The starting design was a 67-residue minibinder that lay along an exposed strand of its target, an exonuclease from a Thermoprotei archaeon. All structures and outcomes here were computed, and none was checked by experiment.

Target sequence: MQISLQSGGDKVSLPSNLYVVIHNVYSITKLYEAARISYGMGVKTFIISKAVGSAAQEGVPDVQKLALKLNRNMLYLADLNDVIDVLKPDYVYVFVRKDRADQQFNPDEIAGYLIDGKKVVLVFGGAEPGLTRKEIEKGIPIYIDGADDVGSLGQISISLYEISKALKQKTSDN

Starting binder sequence: MEIYEFEVLGIRFEVSEDTGLATPIDDDPNSYFGFMNDDDTIEFVGIRRDEDGRLRTDVVELPRRRR

In silico complex, binder last:
């Protein structure tokens, strides 16, 4: 997928080869706000993996409606294996707390992969206590230094902002 | 042209004329899907994992009403 047309001024834009996944979500509000933040930051494709109960029945249609209004993409899938099988991504990063990861979130590295046209998937947990070991093992676990207990909405917000900032820096030098 | 119903991978969906929202008509627990917006069309992706574990996808192009 191509990078979107550049908006005027200081608008944030994220390339179409960056994907956000919320996995194992029970809360209608958390699911909708995760989608709202992601689309607002310029994500083209938001992915719902394993929505449970009212999140599936009410939250998924709410996100679908939001995506249609904003001319953005959405996937609703059963599990993380489906995400991998559908997208065949080059990199999968799973956001976890510091005690579950050896590697820090590195927005400069991710921005570089995105510029190179690599498919990058960011996975966030939709419920407490968080992703299981089996789920984490489907990607590279990473933590955000200095923001260890901000919840999944905080992780989405911080990671997307830092990636967009890194992308802006790399493209503004030319 | 108005599209009220369509089928993909054996699953029937209905489309809300007001919003373009596609929802499954039947209560099939394997009613997974996606959509990709384009300038003139919507690529609606049906997604189903078969009994043997293979993931199947198929695409139906729907007209965009808000052009």

The binder's fourth strand paired with the target's strand through backbone hydrogen bonds, Phe33 to target Tyr76 and Phe35 to target Met74. The Phe35 ring also reached a neighbouring target helix at Gln64, Ala67 and Leu68. At one end of the pairing, binder Asn37 met target residues Asn71 to Asn73. At the other, binder Tyr32 covered target Tyr76 to Ala78, while binder Arg49 formed salt bridges with target Asp82 and Asp85.

Each candidate was compared with the baseline, the best design up to that point. Substitutions always refer to the binder.

## Candidate 1

With L21S and Y32I, predicted binding deteriorated relative to the starting baseline. Leu21, on the third strand, had rested against target Gln64 and Lys65, and the loop residue Tyr32 against target Tyr76, Leu77 and Ala78. The candidate could not be placed reliably. Both substitutions reduced the surface available for burial, a possible cause of the loss.

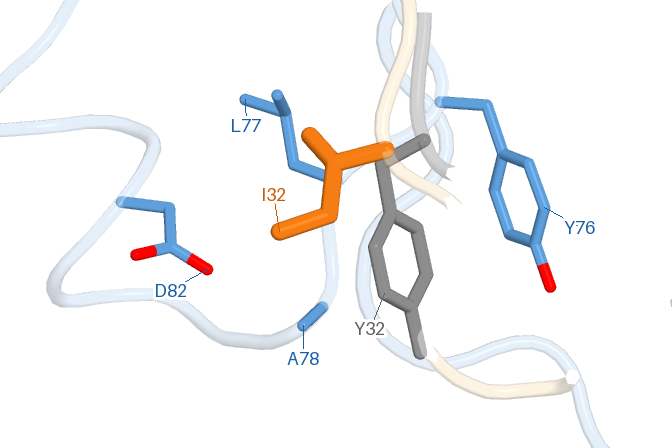
Y32I near target Tyr76, Leu77, Ala78 and Asp82, with the old side chain gray, the new one orange and target residues blue. Only one of the repeated predictions is pictured each time, with dashes for its possible hydrogen bonds; the discussion ignores those that don't recur across predictions.

## Candidate 2

Introduced together, F33Y, N37P and E61R produced a large predicted gain in binding. Tyr33 preserved the backbone pairing and the contacts with target Met74 and Tyr76, and could now hydrogen-bond to target Gln64. Pro37 gave up asparagine's hydrogen bonds but nestled against target Leu68, Asn71 and Arg72. Binder Ile42 also reached target Leu68, while binder Met36 left target Leu75. Binder position 61 had no lasting contact in either form.

The added hydroxyl and the better coverage of an exposed leucine were both plausible contributors, though neither was isolated. All three substitutions entered the baseline.

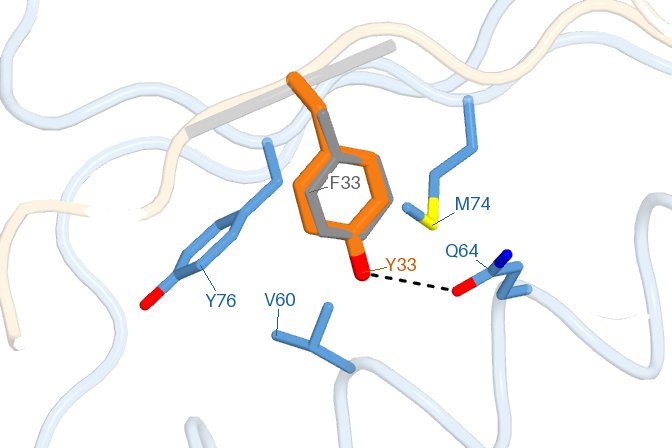
F33Y beside target Val60, Gln64, Met74 and Tyr76.

## Candidate 3

Computationally, the binder carrying Y32F and T57Y bound far less favorably than the baseline. Phe32 retained tyrosine's contacts with target Tyr76, Leu77 and Ala78. On the sixth strand, Tyr57 reached target Val86, where threonine had made no persistent contact. The contacts did not explain the loss.

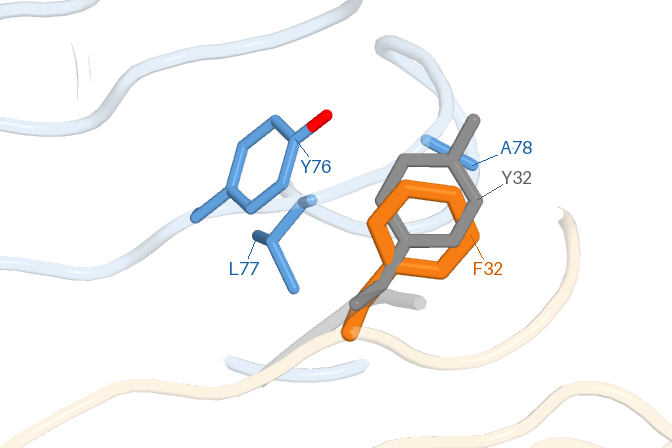
Y32F against target Tyr76, Leu77 and Ala78.

## Candidate 4

With L21A and G34V, predicted binding improved. Ala21 only grazed target Gln64 and Lys65, where leucine had fitted closely. On the pairing strand, Val34 settled against target Leu75, which glycine had scarcely reached. Binder Thr23 gained target Pro61, while binder Ile47 and Leu55 loosened from target Leu77 and Val86, respectively.

Valine favors strands and offers a hydrophobic partner to leucine, so it may have helped, although the alanine could also have contributed. Both substitutions were carried forward.

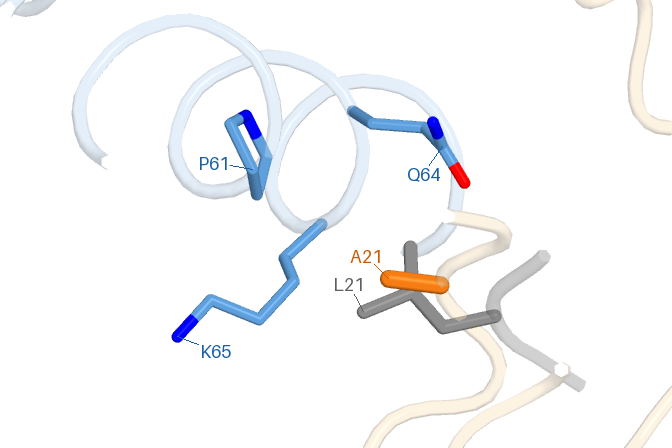
L21A beside target Pro61, Gln64 and Lys65.

## Candidate 5

Adding Y32F, R49K and T57Y produced a large loss in predicted binding. Phe32 again kept its neighbours, and Tyr57 again reached target Val86. On the fifth strand, Lys49 held the salt bridge to target Asp82 but lost the one to Asp85. Since Y32F and T57Y had already fared poorly together, the lysine's share was uncertain.

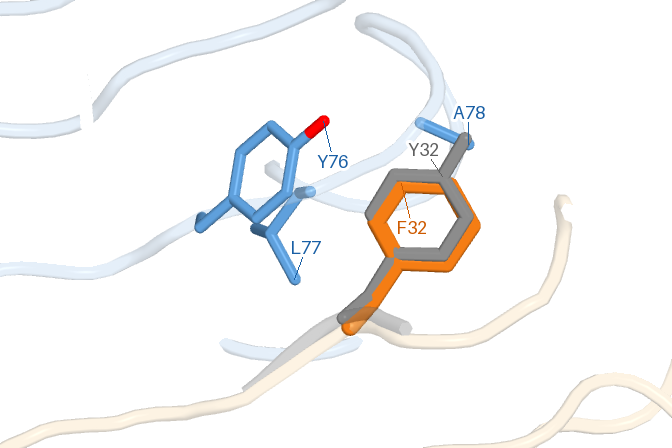
Y32F with target Tyr76, Leu77 and Ala78.

## Candidate 6

The binder carrying T19S and M36L was predicted to bind comparably to the baseline. Ser19, in a loop, still lay against target Lys65, and Leu36 took over methionine's contact with target Asn73. Binder Ala21 drew closer to target Lys65. These conservative replacements appeared to be tolerated, but the baseline stayed as it was.

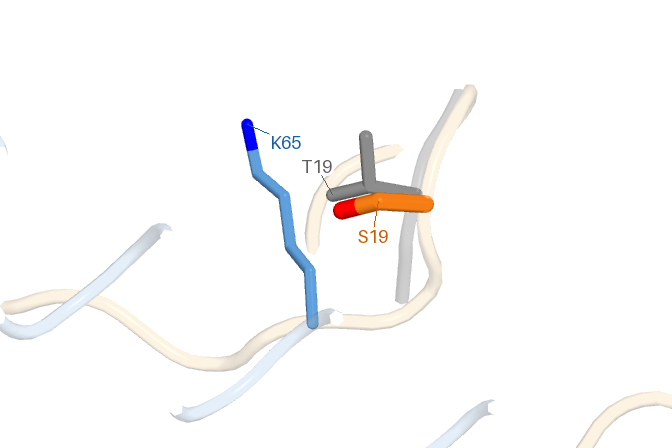
T19S next to target Lys65.

## Candidate 7

For D39G with R49K, modelled binding deteriorated. Gly39 lost the hydrogen bond that the loop aspartate had made to target Asn71, and binder Pro37 also slipped away from that residue. Lys49 again reached target Asp82 without Asp85. Arginine's broad guanidinium group can span neighbouring carboxylates more readily than lysine's amine, so polar attachments may have weakened at both ends of the interface.

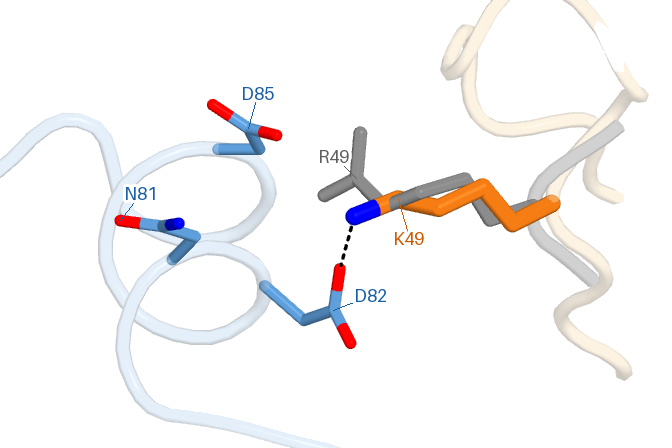
R49K near target Asn81, Asp82 and Asp85.

## Candidate 8

Introduced into the baseline, V34K, F35M and D39N caused a steep drop in predicted binding. No dependable binding position emerged. Lysine put a charge where valine had covered target Leu75, and methionine replaced the rigid ring between the target's helix and strand with a flexible chain. Asparagine removed the charge from target Asn71's hydrogen-bond partner. Disruption of the hydrophobic centre was a likely explanation.

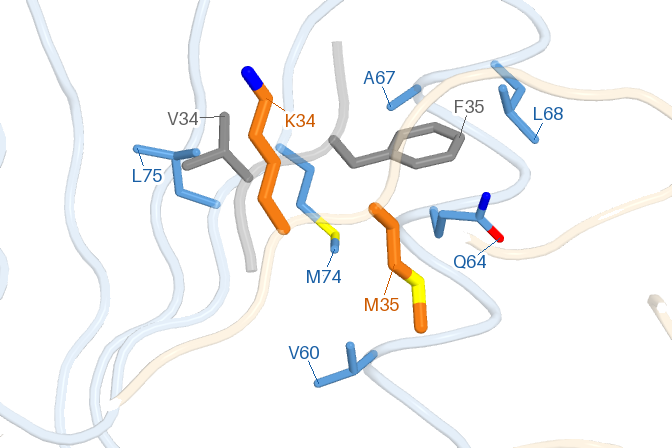
F35M and V34K among target Gln64, Ala67, Leu68, Met74 and Leu75.

## Candidate 9

In the prediction, the binder carrying Y33F, F35P and R61E bound far worse than the baseline. Its placement was unresolved. Phe33 lacked the hydroxyl for target Gln64, and binder Arg61 had had no stable contact to lose. Proline at 35 removed both the aromatic ring and the backbone NH available for pairing with target Met74, making it the leading suspect.

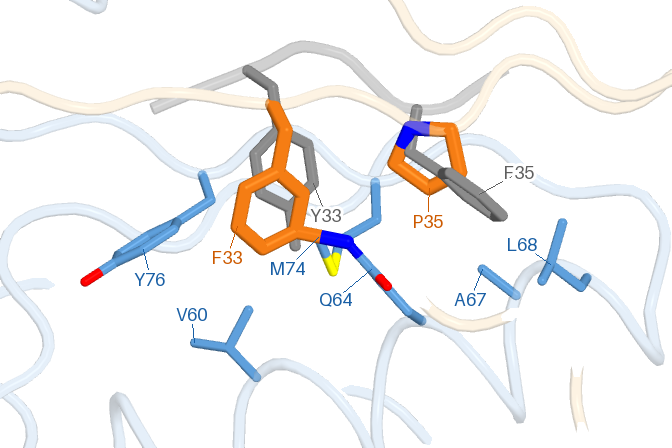
Y33F and F35P near target Gln64, Ala67, Leu68, Met74 and Tyr76.

## Candidate 10

With F35R and I42L, predicted binding fell sharply. The candidate had no trustworthy docked position. Phe35 and the fifth-strand Ile42 had both covered target Leu68. Leucine preserved hydrophobic character, whereas arginine brought a charge to the largely nonpolar patch of target Ala67, Leu68 and Met74 and was probably the more costly change.

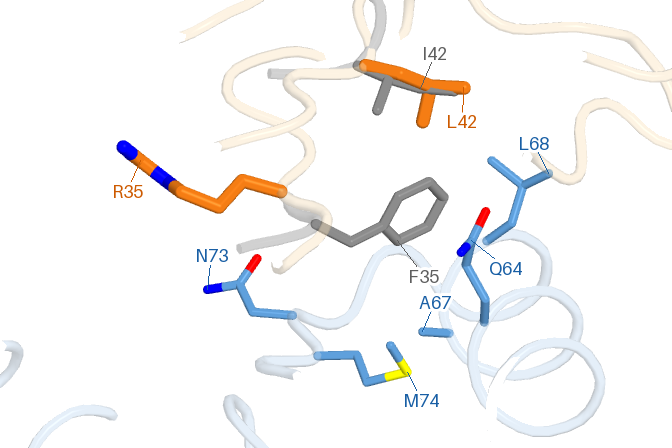
F35R and I42L, laid onto the baseline's pose, near target Gln64, Ala67, Leu68 and Met74.

## Candidate 11

Together, T19V, A22L and L55K produced a large computed loss in binding. Again the binder could not be located with confidence. Thr19 had touched target Lys65, the Ala22 backbone had hydrogen-bonded to target Gln64, and Leu55 had leaned against target Asp85. Leucine at 22 might have crowded the target helix, but the cause remained open. The nearby aspartates were not enough to make this lysine-bearing combination favorable.

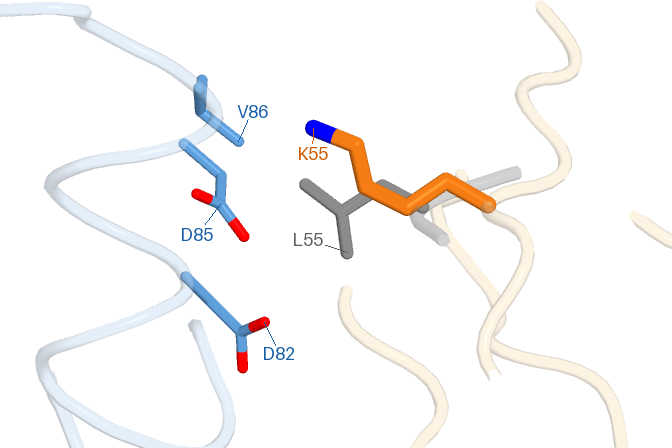
L55K near target Asp82, Asp85 and Val86.

## Candidate 12

The binder carrying M36I and L55M was predicted to bind less favorably than the baseline. Ile36 still touched target Asn73. Met55, on the sixth strand, extended leucine's contact with target Asp85 to Asp82 and Val86, and binder Tyr33 lay closer against target Gln64. The interface broadened, leaving the decline unexplained.

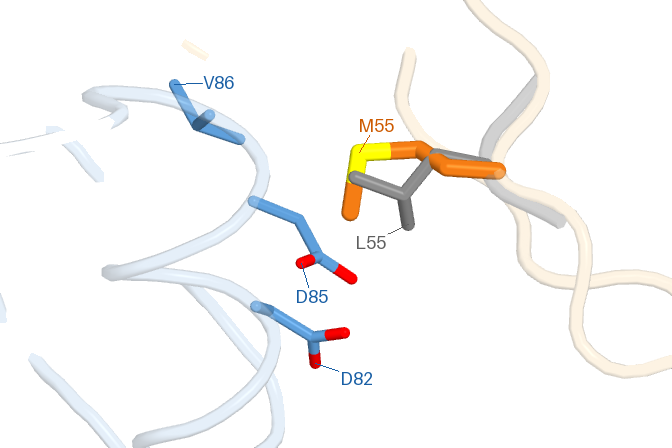
L55M against target Asp82, Asp85 and Val86.

## Candidate 13

With Y33F and P37V, predicted binding deteriorated greatly. Phe33 lost the hydrogen bond to target Gln64 and the backbone pairing with Tyr76, only brushing Met74 and Tyr76. Val37 kept none of proline's contacts. Although binder Ala21 gained target Gln64, binder Tyr32 lost target Leu77, and binder Phe35 lost target Gln64 and Ala67. The pairing strand seemed to have loosened along its length.

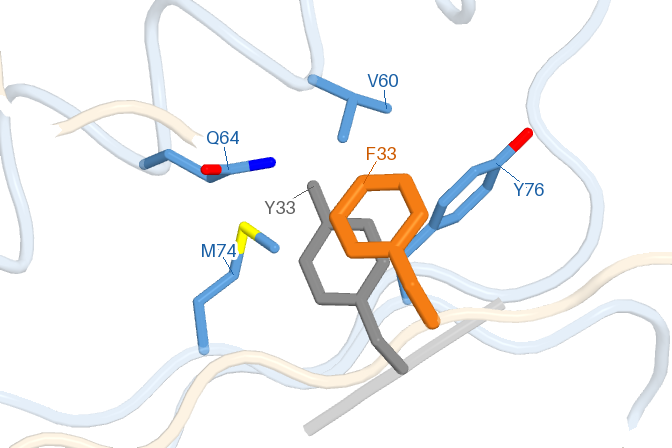
Y33F near target Val60, Gln64, Met74 and Tyr76.

## Candidate 14

Introducing Y33F and L55F produced a large loss in modelled binding. This time Phe33 kept the backbone pairing and touched target Gln64, Met74 and Tyr76, but lacked the hydrogen bond to Gln64. Phe55 spread from target Asp85 onto Asp82 and Val86. The result was consistent with a useful hydroxyl at 33, although a bulky ring beside the aspartates could also have been costly.

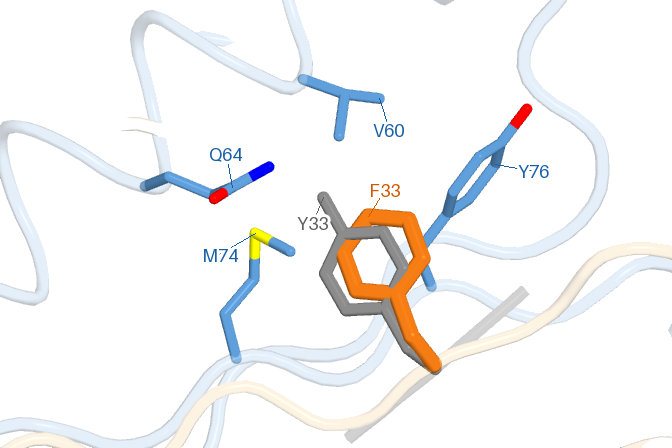
Y33F beside target Gln64, Met74 and Tyr76.

## Candidate 15

Computationally, the binder carrying I47V and R49H bound much less favorably than the baseline. Val47 lost isoleucine's light touch on target Leu77 and Val86, and His49 made no lasting contact. The binder shifted, and its Phe35 side chain parted from target Met74. Histidine is shorter than arginine and mostly uncharged at neutral pH, so the missing salt bridges probably mattered.

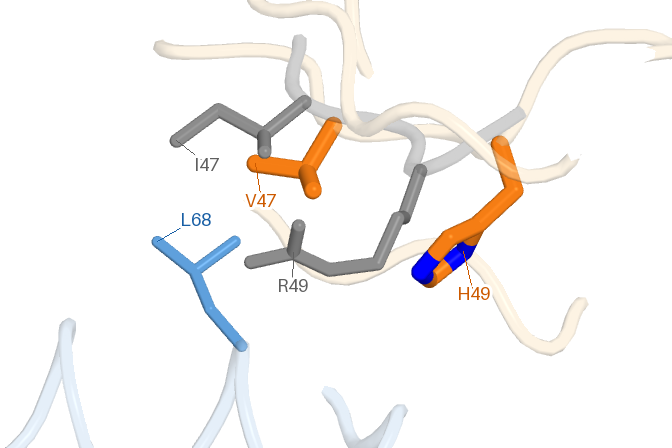
R49H and I47V, with the old binder laid onto the new pose and target Leu68 drawn.

## Candidate 16

For V34I, I42Q and L55M, predicted binding declined. Ile34 still met target Leu75, and Gln42 still met target Leu68, although a polar amide is generally a poorer partner for leucine. Met55 exchanged target Asp85 for Asp82 and Val86. Both candidates containing L55M lost ground, but neither tested it alone.

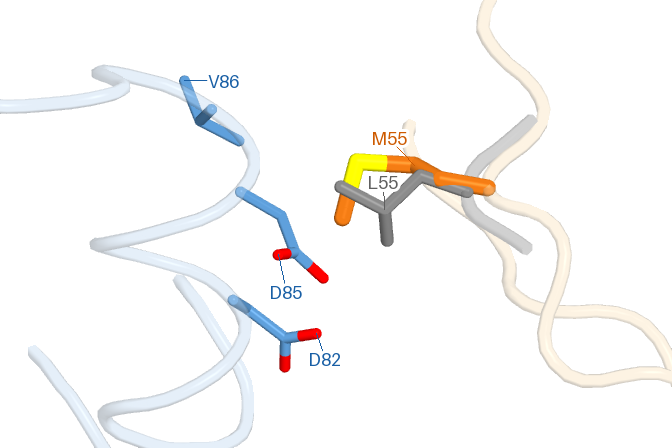
L55M near target Asp82, Asp85 and Val86.

## Candidate 17

Introduced into the baseline, A21T, M36T and I47K produced a severe loss in predicted binding. No reliable arrangement was found. Ala21 had grazed target Gln64 and Lys65, Met36 had rested on target Asn73, and Ile47 had skimmed target Leu77 and Val86. All three positions became more polar, and a charge facing the latter hydrophobic pair may have been especially unsuitable.

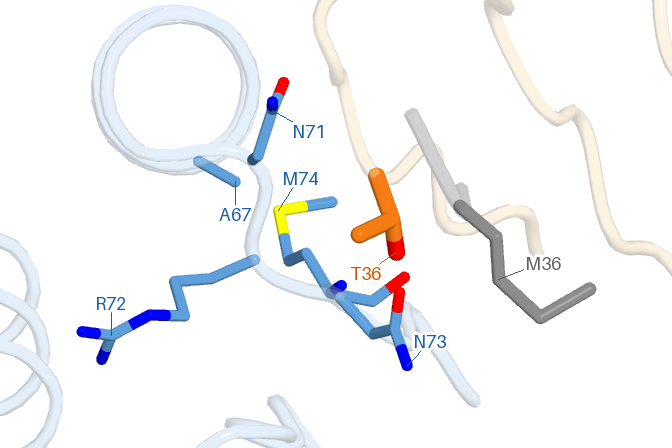
M36T, laid onto the baseline's pose, near target Asn71, Arg72, Asn73 and Met74.

## The final design and the target's preferences

The best design was candidate 4, which carried L21A, F33Y, G34V, N37P and E61R. It was predicted to bind far better than the starting design, with a confidently modelled interface.

Final binder sequence: MEIYEFEVLGIRFEVSEDTGAATPIDDDPNSYYVFMPDDDTIEFVGIRRDEDGRLRTDVVRLPRRRR

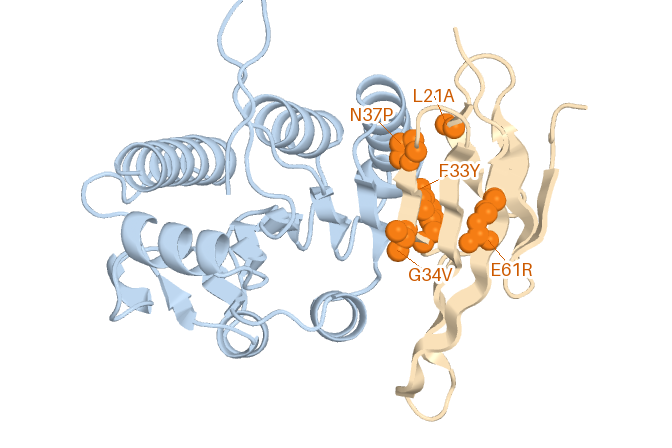
The final complex, with the target pale blue, the binder pale orange and side chains that differ from the start as orange spheres.

The predictions favored a binder strand paired with target Met74 and Tyr76. On that strand, they favored tyrosine at 33 to hydrogen-bond with target Gln64, a branched hydrophobic residue at 34 over target Leu75, and phenylalanine at 35 between the target's helix and strand. Binder Pro37 and Ile42 completed the cover over target Leu68.

Around this centre, the favored binder had Tyr32 over target Tyr76 to Ala78, Asp39 bonding to target Asn71, and Arg49 spanning target Asp82 and Asp85. Serine at 19 and leucine at 36 were tolerated together.

Because substitutions always came in groups, these preferences remained inferences. The predictions argued against designs that replaced Phe35, removed the Tyr33 hydroxyl, put charges on the hydrophobic patches or shortened Arg49. Larger side chains at 55 or 57 added contacts, yet appeared only in candidates predicted to bind worse.